# Substitutions in an antibody Fv against a nitrile hydratase alpha domain protein

The target is a nitrile hydratase alpha/thiocyanate hydrolase gamma domain-containing protein from Nitrospinota.

Target sequence: MEKMEVAQEPEEVVVDPKKVELEKQWKAIVVKAVTNDDYKRELVEDPIKKMTEEGLPLPEGVDFRKTGKDLDVRVQLIPPAQASEELKTYIRWLALRLEMIHEFGQNHQKVGLISAAPGEDEDV

Starting Fv, numbered sequentially along each chain: VH: QVQLVQSGSELKKPGASVKVSCKASGYDFTDATIHWVRQAPGQGLEWMGWILAFIGLPTYADDFKGRFVFSLDTSVSTAYLQISSLKAEDTAVYYCARSLPGAYYFDYWGQGTLVTVSS VL: DIVMTQSPLSLPVTPGEPASISCKSSQSLDSDDPDRIRLAWYLQKPGQSPQLLIYWASNRASGVPDRFSGSGSGTDFTLKISRVEAEDVGVYYCKQSLYPIAFGQGTKLEIK

Backbone model:
């Protein structure tokens, strides 16, 4: 079973209508998480469930291992023994978002989130 | 090819402000975190904090809470460091560096921007 | 906060000989993810930006020669160069990535 190292090096940028839609779905999740504390907690504590509800389910054949609890949940994706390049690309995309979710949860714990300068306010 | 290109050196007087840019290319800018690192002349590396590019959420090391502001403009894949009320002790090279979420290492660095503050 | 202490701070080496740099943290860098120990090594060559050498304590970054190796866990970490070359001169920094992130003081490697 391959390590999550694939999620550490997503260097290729490809303009793809399916990728554009995935990024739109992801941004919608992020907006909800930064504007709703209950949603943020649910996302951080069970990211697979929440992402599935938002239309980003694990593809068939992809398993996962969940460790930790509360705001320090980690998810490692376990790809099938043979995966198409398209599936591998999606797994890498998803694995990176799972790491972002974990880091989002850790910010509250580590810094107490004393800064109130969110980038979303500056973007509006 | 991942690249971080920083703005040119700055000469400022105490009390002024400076804004250093860090333009990223070769990857999806919102996939990574941008860290800022200071190196005073003849000194070691000092971590200043980071900004999560996907939501624009900055985190500052304790010594950099106040006059130091991290920001970004995703439309041009650029991160910024602004230092206000400049002091002589702010004289340093300022680096931006990239880290992917969950990596716990800086894989690419900008070339550094020298900010000199003198009367 | 976690203090990172490097030794030696100055390391003169004869070309072709081995070198070893120690980095000690004031707290354990072990985590619930044993594959990703939060310790990395960087080299800053004269006049250059730092560059990644080793990540997760023991993994060589792309393009780094195999004469560089990292080891350690907990609070004690070591960077070794099996045969020092002239291009290896510069300042070596360890860095821990627990919050707040911290670098060691640096070890200046130079040819004697």
């Amino acid at each position: 079973m391959e390590k999550m190292e694939v999620a550490q090096e997503p260097e290729e940028v490809v303009v793809d209508p399916k990728k554009v839609e995935l990024e739109k779905q992801w941004k919608a999740i992020v907006v909800k998480a930064v504007t709703n504390d209950d949603y943020k907690r649910e996302l951080v504590e069970d990211p697979i469930k929440k992402m599935t509800e938002e239309g980003l389910p694990l593809p068939e054949g992809v398993d996962f291992r969940k460790t930790g609890k509360d705001l320090d949940v980690r998810v490692q994706l376990i790809p099938p023994a043979q995966a198409s390049e398209e599936l591998k690309t999606y797994i890498r995309w998803l694995a990176l978002r799972l790491e972002m979710i974990h880091e989002f949860g850790q910010n509250h714990q580590k810094v107490g989130l004393i800064s109130a300068a969110p980038g979303e306010d500056e973007d509006v | 090819q991942v690249q971080l290109v920083q703005s040119g050196s700055e000469l400022k007087k105490p009390g002024a402000s400076v804004k250093v840019s860090c333009k990223a290319s070769g990857y999806d800018f919102t996939d990574a975190t941008i860290h800022w690192v200071r190196q005073a002349p003849g000194q070691g590396l000092e971590w200043m904090g980071w900004i999560l590019a996907f939501i624009g959420l900055p985190t500052y090391a304790d010594d950099f809470k106040g006059r130091f502001v991290f920001s970004l403009d995703t439309s041009v894949s650029t991160a910024y460091l602004q230092i206000s009320s400049l002091k002589a002790e702010d004289t340093a090279v300022y680096y931006c560096a990239r880290s992917l979420p969950g990596a716990y290492y800086f894989d690419y660095w900008g070339q550094g921007t020298l900010v000199t503050v003198s009367s | 906060d976690i203090v990172m202490t490097q030794s030696p701070l100055s390391l003169p080496v004869t070309p072709g000989e081995p070198a070893s740099i120690s980095c000690k943290s004031s707290q354990s860098l072990d985590s619930d993810d044993p594959d990703r120990i939060r310790l990395a090594w960087y080299l800053q060559k004269p006049g250059q930006s730092p560059q990644l050498l080793i990540y997760w304590a023991s993994n060589r970054a792309s393009g780094v020669p195999d004469r560089f190796s990292g080891s350690g866990s907990g609070t004690d970490f070591t960077l070794k160069i099996s045969r020092v070359e002239a291009e290896d001169v510069g300042v070596y920094y360890c860095k821990q990535s627990l919050y707040p992130i911290a670098f060691g003081q640096g070890t200046k490697l130079e040819i004697k």

All structures and binding changes here are computed predictions, not laboratory measurements.

## Heavy-chain F54R + I55Y

In CDR-H2, F54 rests against target W26, V30 and M100, and I55 against V30, V34 and F104. At first pass, this mutant is predicted to hurt binding badly, and the starting design stays. The model cannot place it reliably. Burying a charged arginine in this hydrophobic patch is probably costly, though the bulkier tyrosine may share the blame.

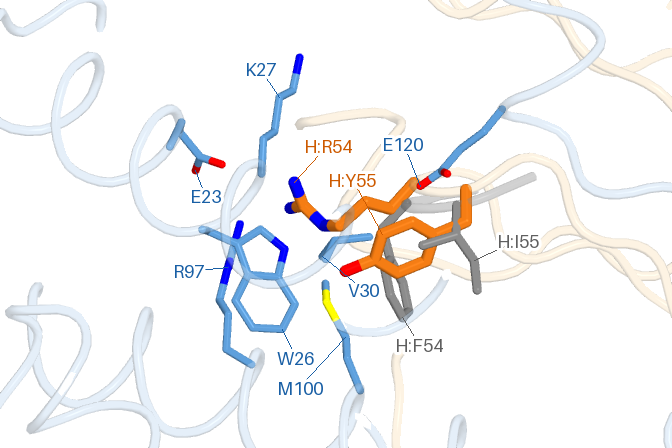
Heavy-chain F54R + I55Y overlaid on the earlier pose near target W26, V30 and M100, with old side chains gray, new ones orange and target residues blue. Dashes in these pictures mark polar contacts in a single prediction; only those that persist from model to model count as bonds in the text.

## Heavy-chain D31E + D107K and light-chain R36K

Heavy-chain D31 touches target L96 and forms a salt bridge with R97, while heavy-chain D107 has no lasting contact. Light-chain R36 pairs with target E99. The predicted hold is looser, and no dependable pose emerges. D31E and R36K keep their charges but alter their reach, which may upset the salt bridges. The charge reversal at 107 could also be responsible.

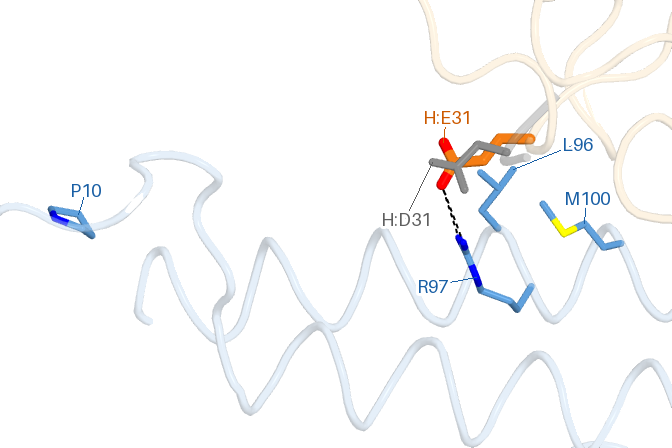
Heavy-chain D31E near target L96, R97 and M100.

## Heavy-chain Y27S + F54L

Y27, in CDR-H1, only grazes target E11, while F54 covers W26, V30 and M100. With these substitutions, the starting design is expected to be roughly matched as a binder, so it stays. S27 makes no stable contact and L54 retains only V30. The pose moves, trading contacts at target F104 and K110 for others at M100 and Q109, which may offset the smaller side chain.

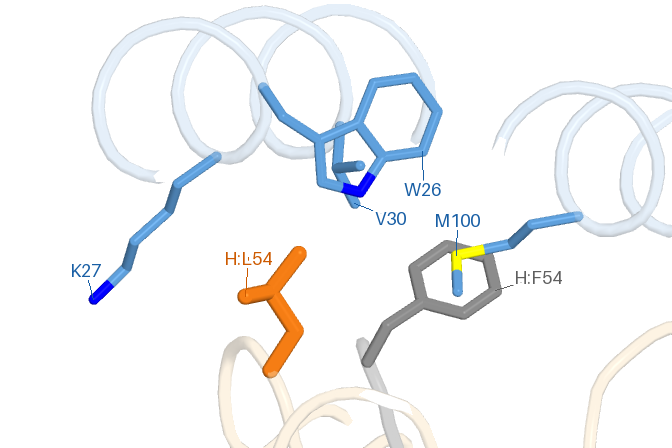
Heavy-chain F54L near target W26, V30 and M100.

## Light-chain Y55F

This framework tyrosine has no persistent contact with the target. The predicted verdict is essentially unchanged binding, and the substitution is not kept. The pose shifts, but F55 also stays out of contact, so the hydroxyl seems to matter little.

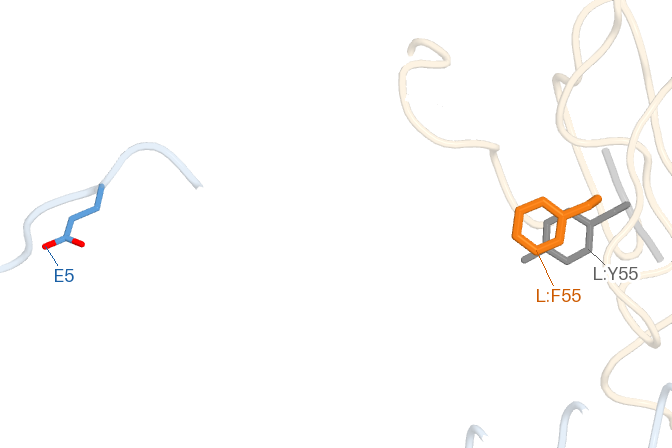
Light-chain Y55F near target E5.

## Heavy-chain R98D + P101T and light-chain Y99K

In CDR-H3, R98 makes no steady contact, whereas P101 sits against target L96, E99 and M100. Light-chain Y99 leans on target K110. Predicted binding suffers greatly, and the mutant is set aside without a trustworthy pose. Losing the proline, reversing a charge at the loop's base and bringing a lysine toward target K110 are all plausible causes.

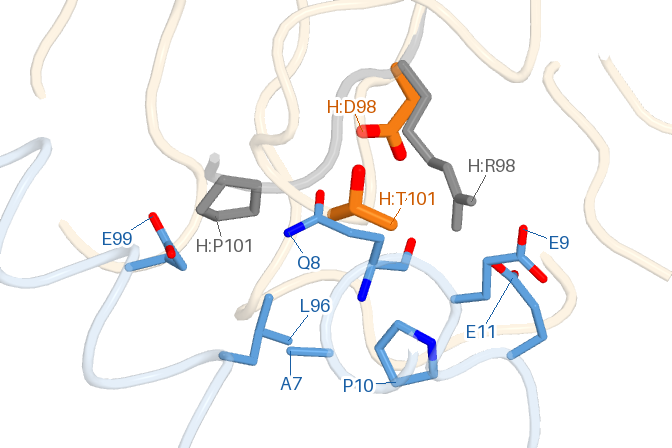
Heavy-chain R98D + P101T overlaid on the earlier pose near target E9, E11, L96 and E99.

## Heavy-chain R98K

This substitution keeps the positive charge of R98, which does not consistently touch the target. The modelled hold is neither tighter nor looser, so arginine stays. The pose moves, but lysine finds no stable partner either, consistent with the neutral result.

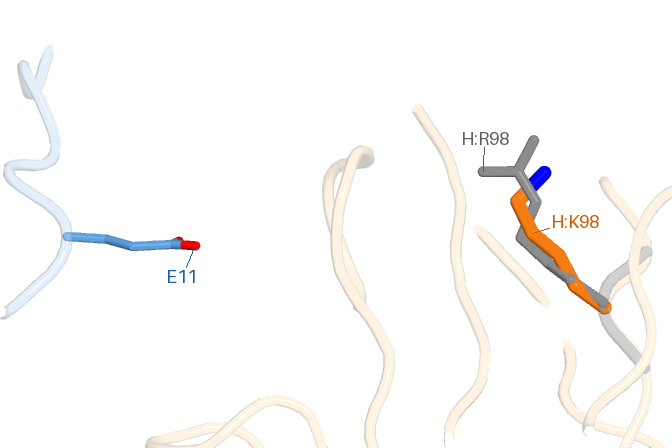
Heavy-chain R98K near target E11.

## Heavy-chain P101L

Here only the proline lying against target L96, E99 and M100 changes. The starting design is predicted to remain by far the better binder, and the mutant has no reliable placement. Leucine is also hydrophobic, so proline probably supplies something more: a compact ring that fits against the helix and restrains the CDR-H3 backbone.

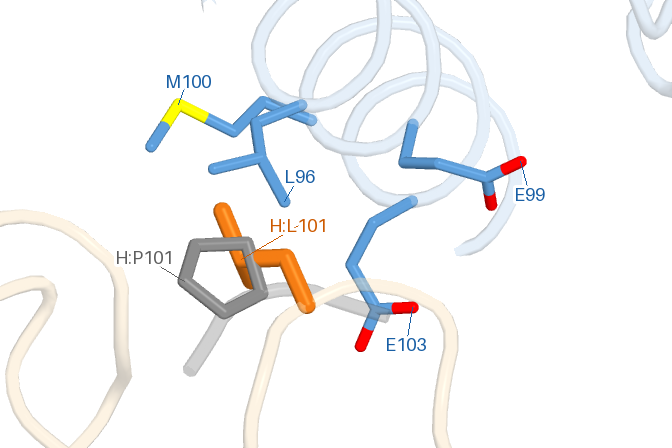
Heavy-chain P101L near target L96, E99, M100 and E103.

## Heavy-chain D31W + P101K

D31 provides the salt bridge to target R97, and P101 contacts L96, E99 and M100. The computed verdict is sharply reduced binding, so neither substitution is kept. No credible pose results. Lysine might seem suited to the nearby target E99, but this mutant gives up both the proline ring and an existing charge pair.

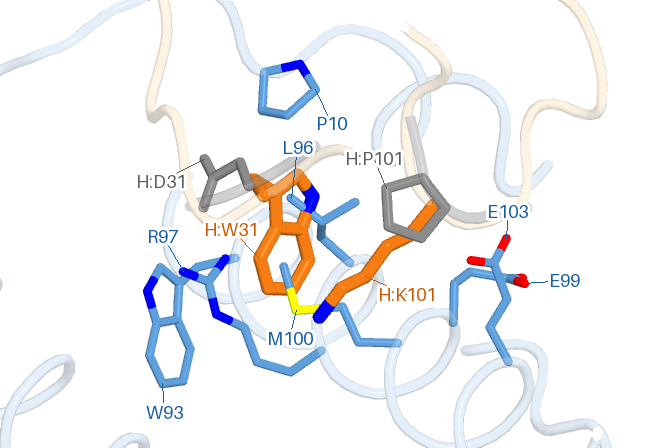
Heavy-chain D31W + P101K overlaid on the earlier pose near target L96, R97 and E99.

## Heavy-chain L52M

L52, in CDR-H2, just brushes target E103 and N107. The substitution is predicted to help binding, and this mutant becomes the best design so far. In a shifted pose, M52 lies against E103 and F104. Its longer, unbranched side chain probably reaches a surface that leucine leaves uncovered.

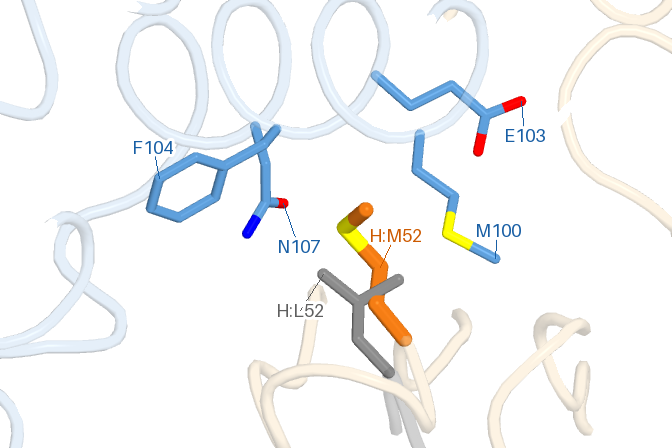
Heavy-chain L52M near target E103, F104 and N107.

## Heavy-chain T33S + L57G + G102V

T33 skims target E103, L57 contacts F104, and the G102 backbone hydrogen-bonds to E103. The predicted hold is much looser, so the L52M design stays. The model finds no convincing pose. Glycine at 57 removes hydrophobic packing, while valine at 102 may crowd the target or distort CDR-H3. Their effects cannot be separated.

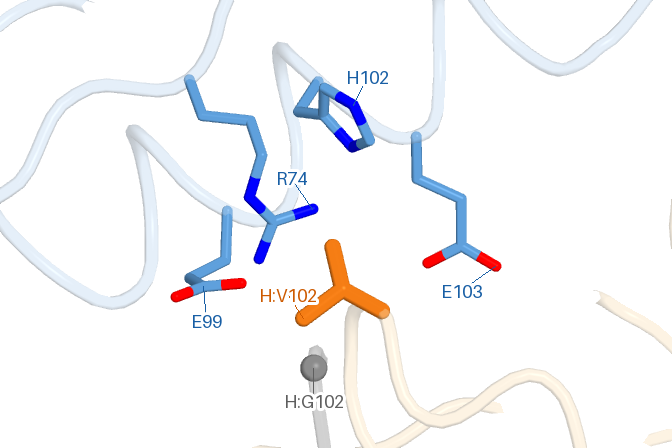
Heavy-chain G102V near target R74, E99 and E103.

## Heavy-chain T30S

T30, in CDR-H1, makes only glancing contact with target M100. The mutant is expected to bind about as well as the best design so far and is not adopted. Serine touches M100 just as lightly. A shift brings heavy-chain D31 against target P10 and heavy-chain R98 into a salt bridge with E9, yet these additions bring no clear gain.

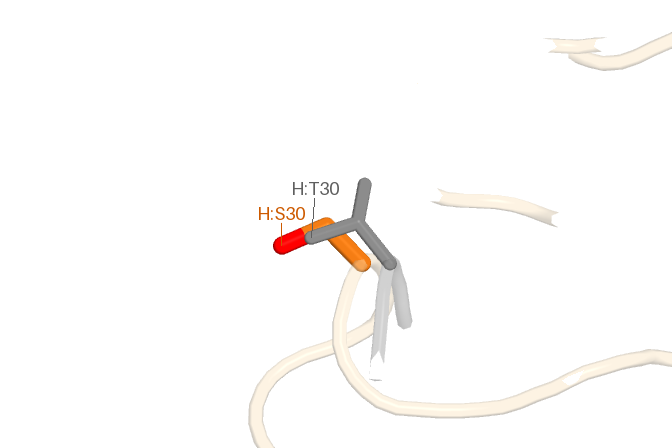
Heavy-chain T30S, with no target residue close enough to be drawn.

## Heavy-chain Y104Q

Y104, in CDR-H3, hydrogen-bonds to R74 on a target strand. The verdict is a large drop in predicted binding, so tyrosine stays. Glutamine makes no lasting contact, and as the pose moves, light-chain D32 also loses its salt bridge to R74. The aromatic ring may help organize this edge of the interface.

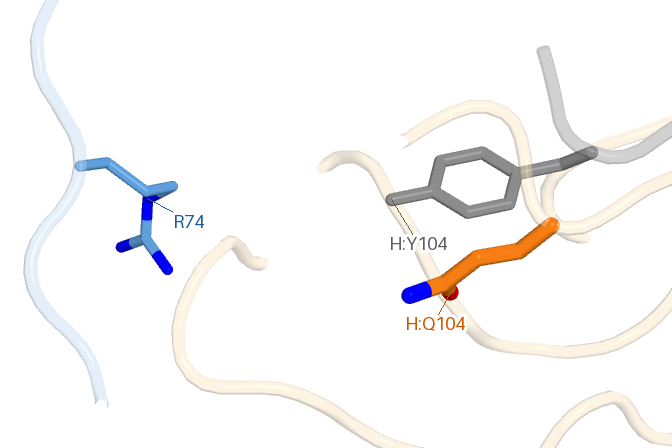
Heavy-chain Y104Q near target R74.

## Heavy-chain T33S + L57I + T59I

T33 lightly touches target E103, L57 rests on F104, and T59 hydrogen-bonds to N107. The combination looks beneficial to predicted binding, and all three substitutions join L52M in the best design so far. S33 has no stable contact, I57 meets target H108, and I59 lies against N107 and H108. Added nonpolar packing may outweigh the lost hydrogen bond, though no single substitution can be credited.

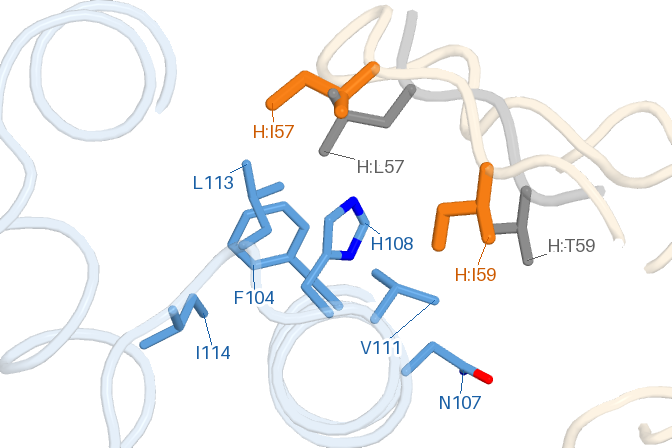
Heavy-chain L57I + T59I near target F104, N107, H108 and V111.

## Heavy-chain D31E + P101R and light-chain R36N

Heavy-chain D31 and light-chain R36 form salt bridges with target R97 and E99, respectively, and heavy-chain P101 contacts L96, E99 and M100. The modelled hold is far looser, with no dependable pose, so the mutant is dropped. Replacing the proline could be enough to explain this, and asparagine also removes the charge that pairs with E99.

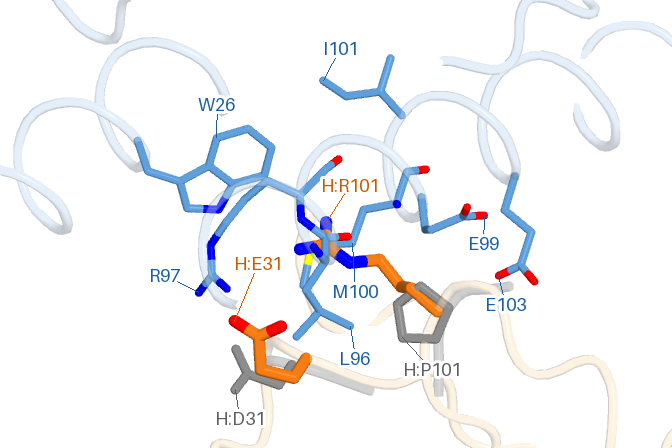
Heavy-chain D31E + P101R overlaid on the earlier pose near target L96, R97 and E99.

## Heavy-chain M52F + F54W

M52 now contacts target F104, and F54 contacts W26, V30 and M100. With both substitutions, the best design so far is predicted to be outperformed, and the mutant takes its place. F52 covers E103, F104 and N107. W54 keeps the old partners and adds L43, I101 and F104.

As the pose shifts, heavy-chain D31 gains target M100, while heavy-chain I55 loses V30. The hydrogen bonds from heavy-chain G102 and Y104 also disappear. Together, the larger rings probably bury enough hydrophobic surface to compensate. The earlier cost of Y104Q may therefore reflect more than one hydrogen bond.

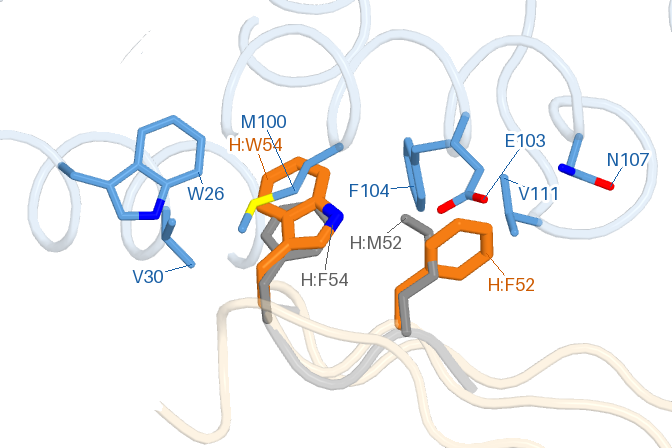
Heavy-chain M52F + F54W near target W26, V30, M100, F104 and N107.

## Heavy-chain F52I and light-chain D35E

Heavy-chain F52 spans target E103, F104 and N107, while light-chain D35 has no steady partner. The computed verdict is reduced binding, so both original residues stay. Neither new side chain keeps a stable contact, and heavy-chain W54 loses target I101 as the pose moves. The short, branched isoleucine is the likelier cause, fitting the weak contact leucine made here, but D35E is not tested alone.

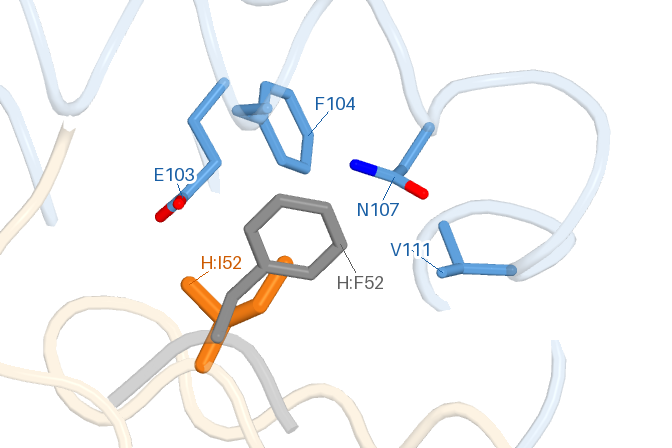
Heavy-chain F52I near target E103, F104, N107 and V111.

## Heavy-chain I59S + P101F

I59 now lies along target N107, K110 and V111, and P101 against L96, E99 and M100. This pair is predicted to damage binding severely and is not kept. The model cannot settle on a pose. Serine would give up nonpolar packing, and phenylalanine is probably too large for the proline's place.

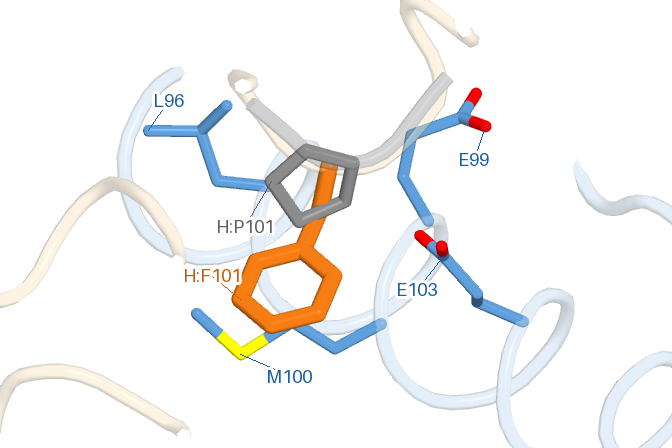
Heavy-chain P101F near target L96, E99, M100 and E103.

## What the predictions favor for this target

The best design overall carries heavy-chain T33S + L52F + F54W + L57I + T59I, with the light chain unchanged. It is predicted to bind far better than the starting Fv, and its interface is modelled with confidence.

Final sequences: VH: QVQLVQSGSELKKPGASVKVSCKASGYDFTDASIHWVRQAPGQGLEWMGWIFAWIGIPIYADDFKGRFVFSLDTSVSTAYLQISSLKAEDTAVYYCARSLPGAYYFDYWGQGTLVTVSS VL: DIVMTQSPLSLPVTPGEPASISCKSSQSLDSDDPDRIRLAWYLQKPGQSPQLLIYWASNRASGVPDRFSGSGSGTDFTLKISRVEAEDVGVYYCKQSLYPIAFGQGTKLEIK

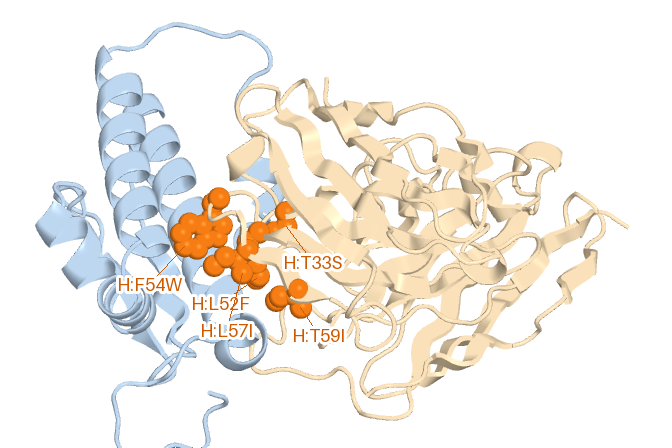
The whole final complex, with the target pale blue, the binder pale orange and the side chains that differ from the start as orange spheres.

The predictions favor broad hydrophobic coverage of the target's helices by CDR-H2. Heavy-chain 54 suits a large aromatic, with tryptophan reaching target W26, V30, L43, M100, I101 and F104. Heavy-chain 52 favors a side chain with reach, such as methionine or phenylalanine. Isoleucines at heavy-chain 55, 57 and 59 extend the coverage over target V34, F104, N107, K110 and V111.

Heavy-chain P101 is best retained, since every mutant replacing it is predicted to bind far worse, although only leucine is tested alone. Heavy-chain Y104 is also worth keeping, as is G102 on less direct evidence. Around this core, the modelled interface pairs charges: heavy-chain D31 with target R97, light-chain R36 with E99, and light-chain D33 with R74.

The changes to avoid, judging mostly from combined mutants, are a charge in the hydrophobic patch, very small residues at heavy-chain 57 or 59, and disruption of the salt bridges to R97 and E99. Conservative substitutions at positions with little or no target contact offer no clear predicted gain on their own.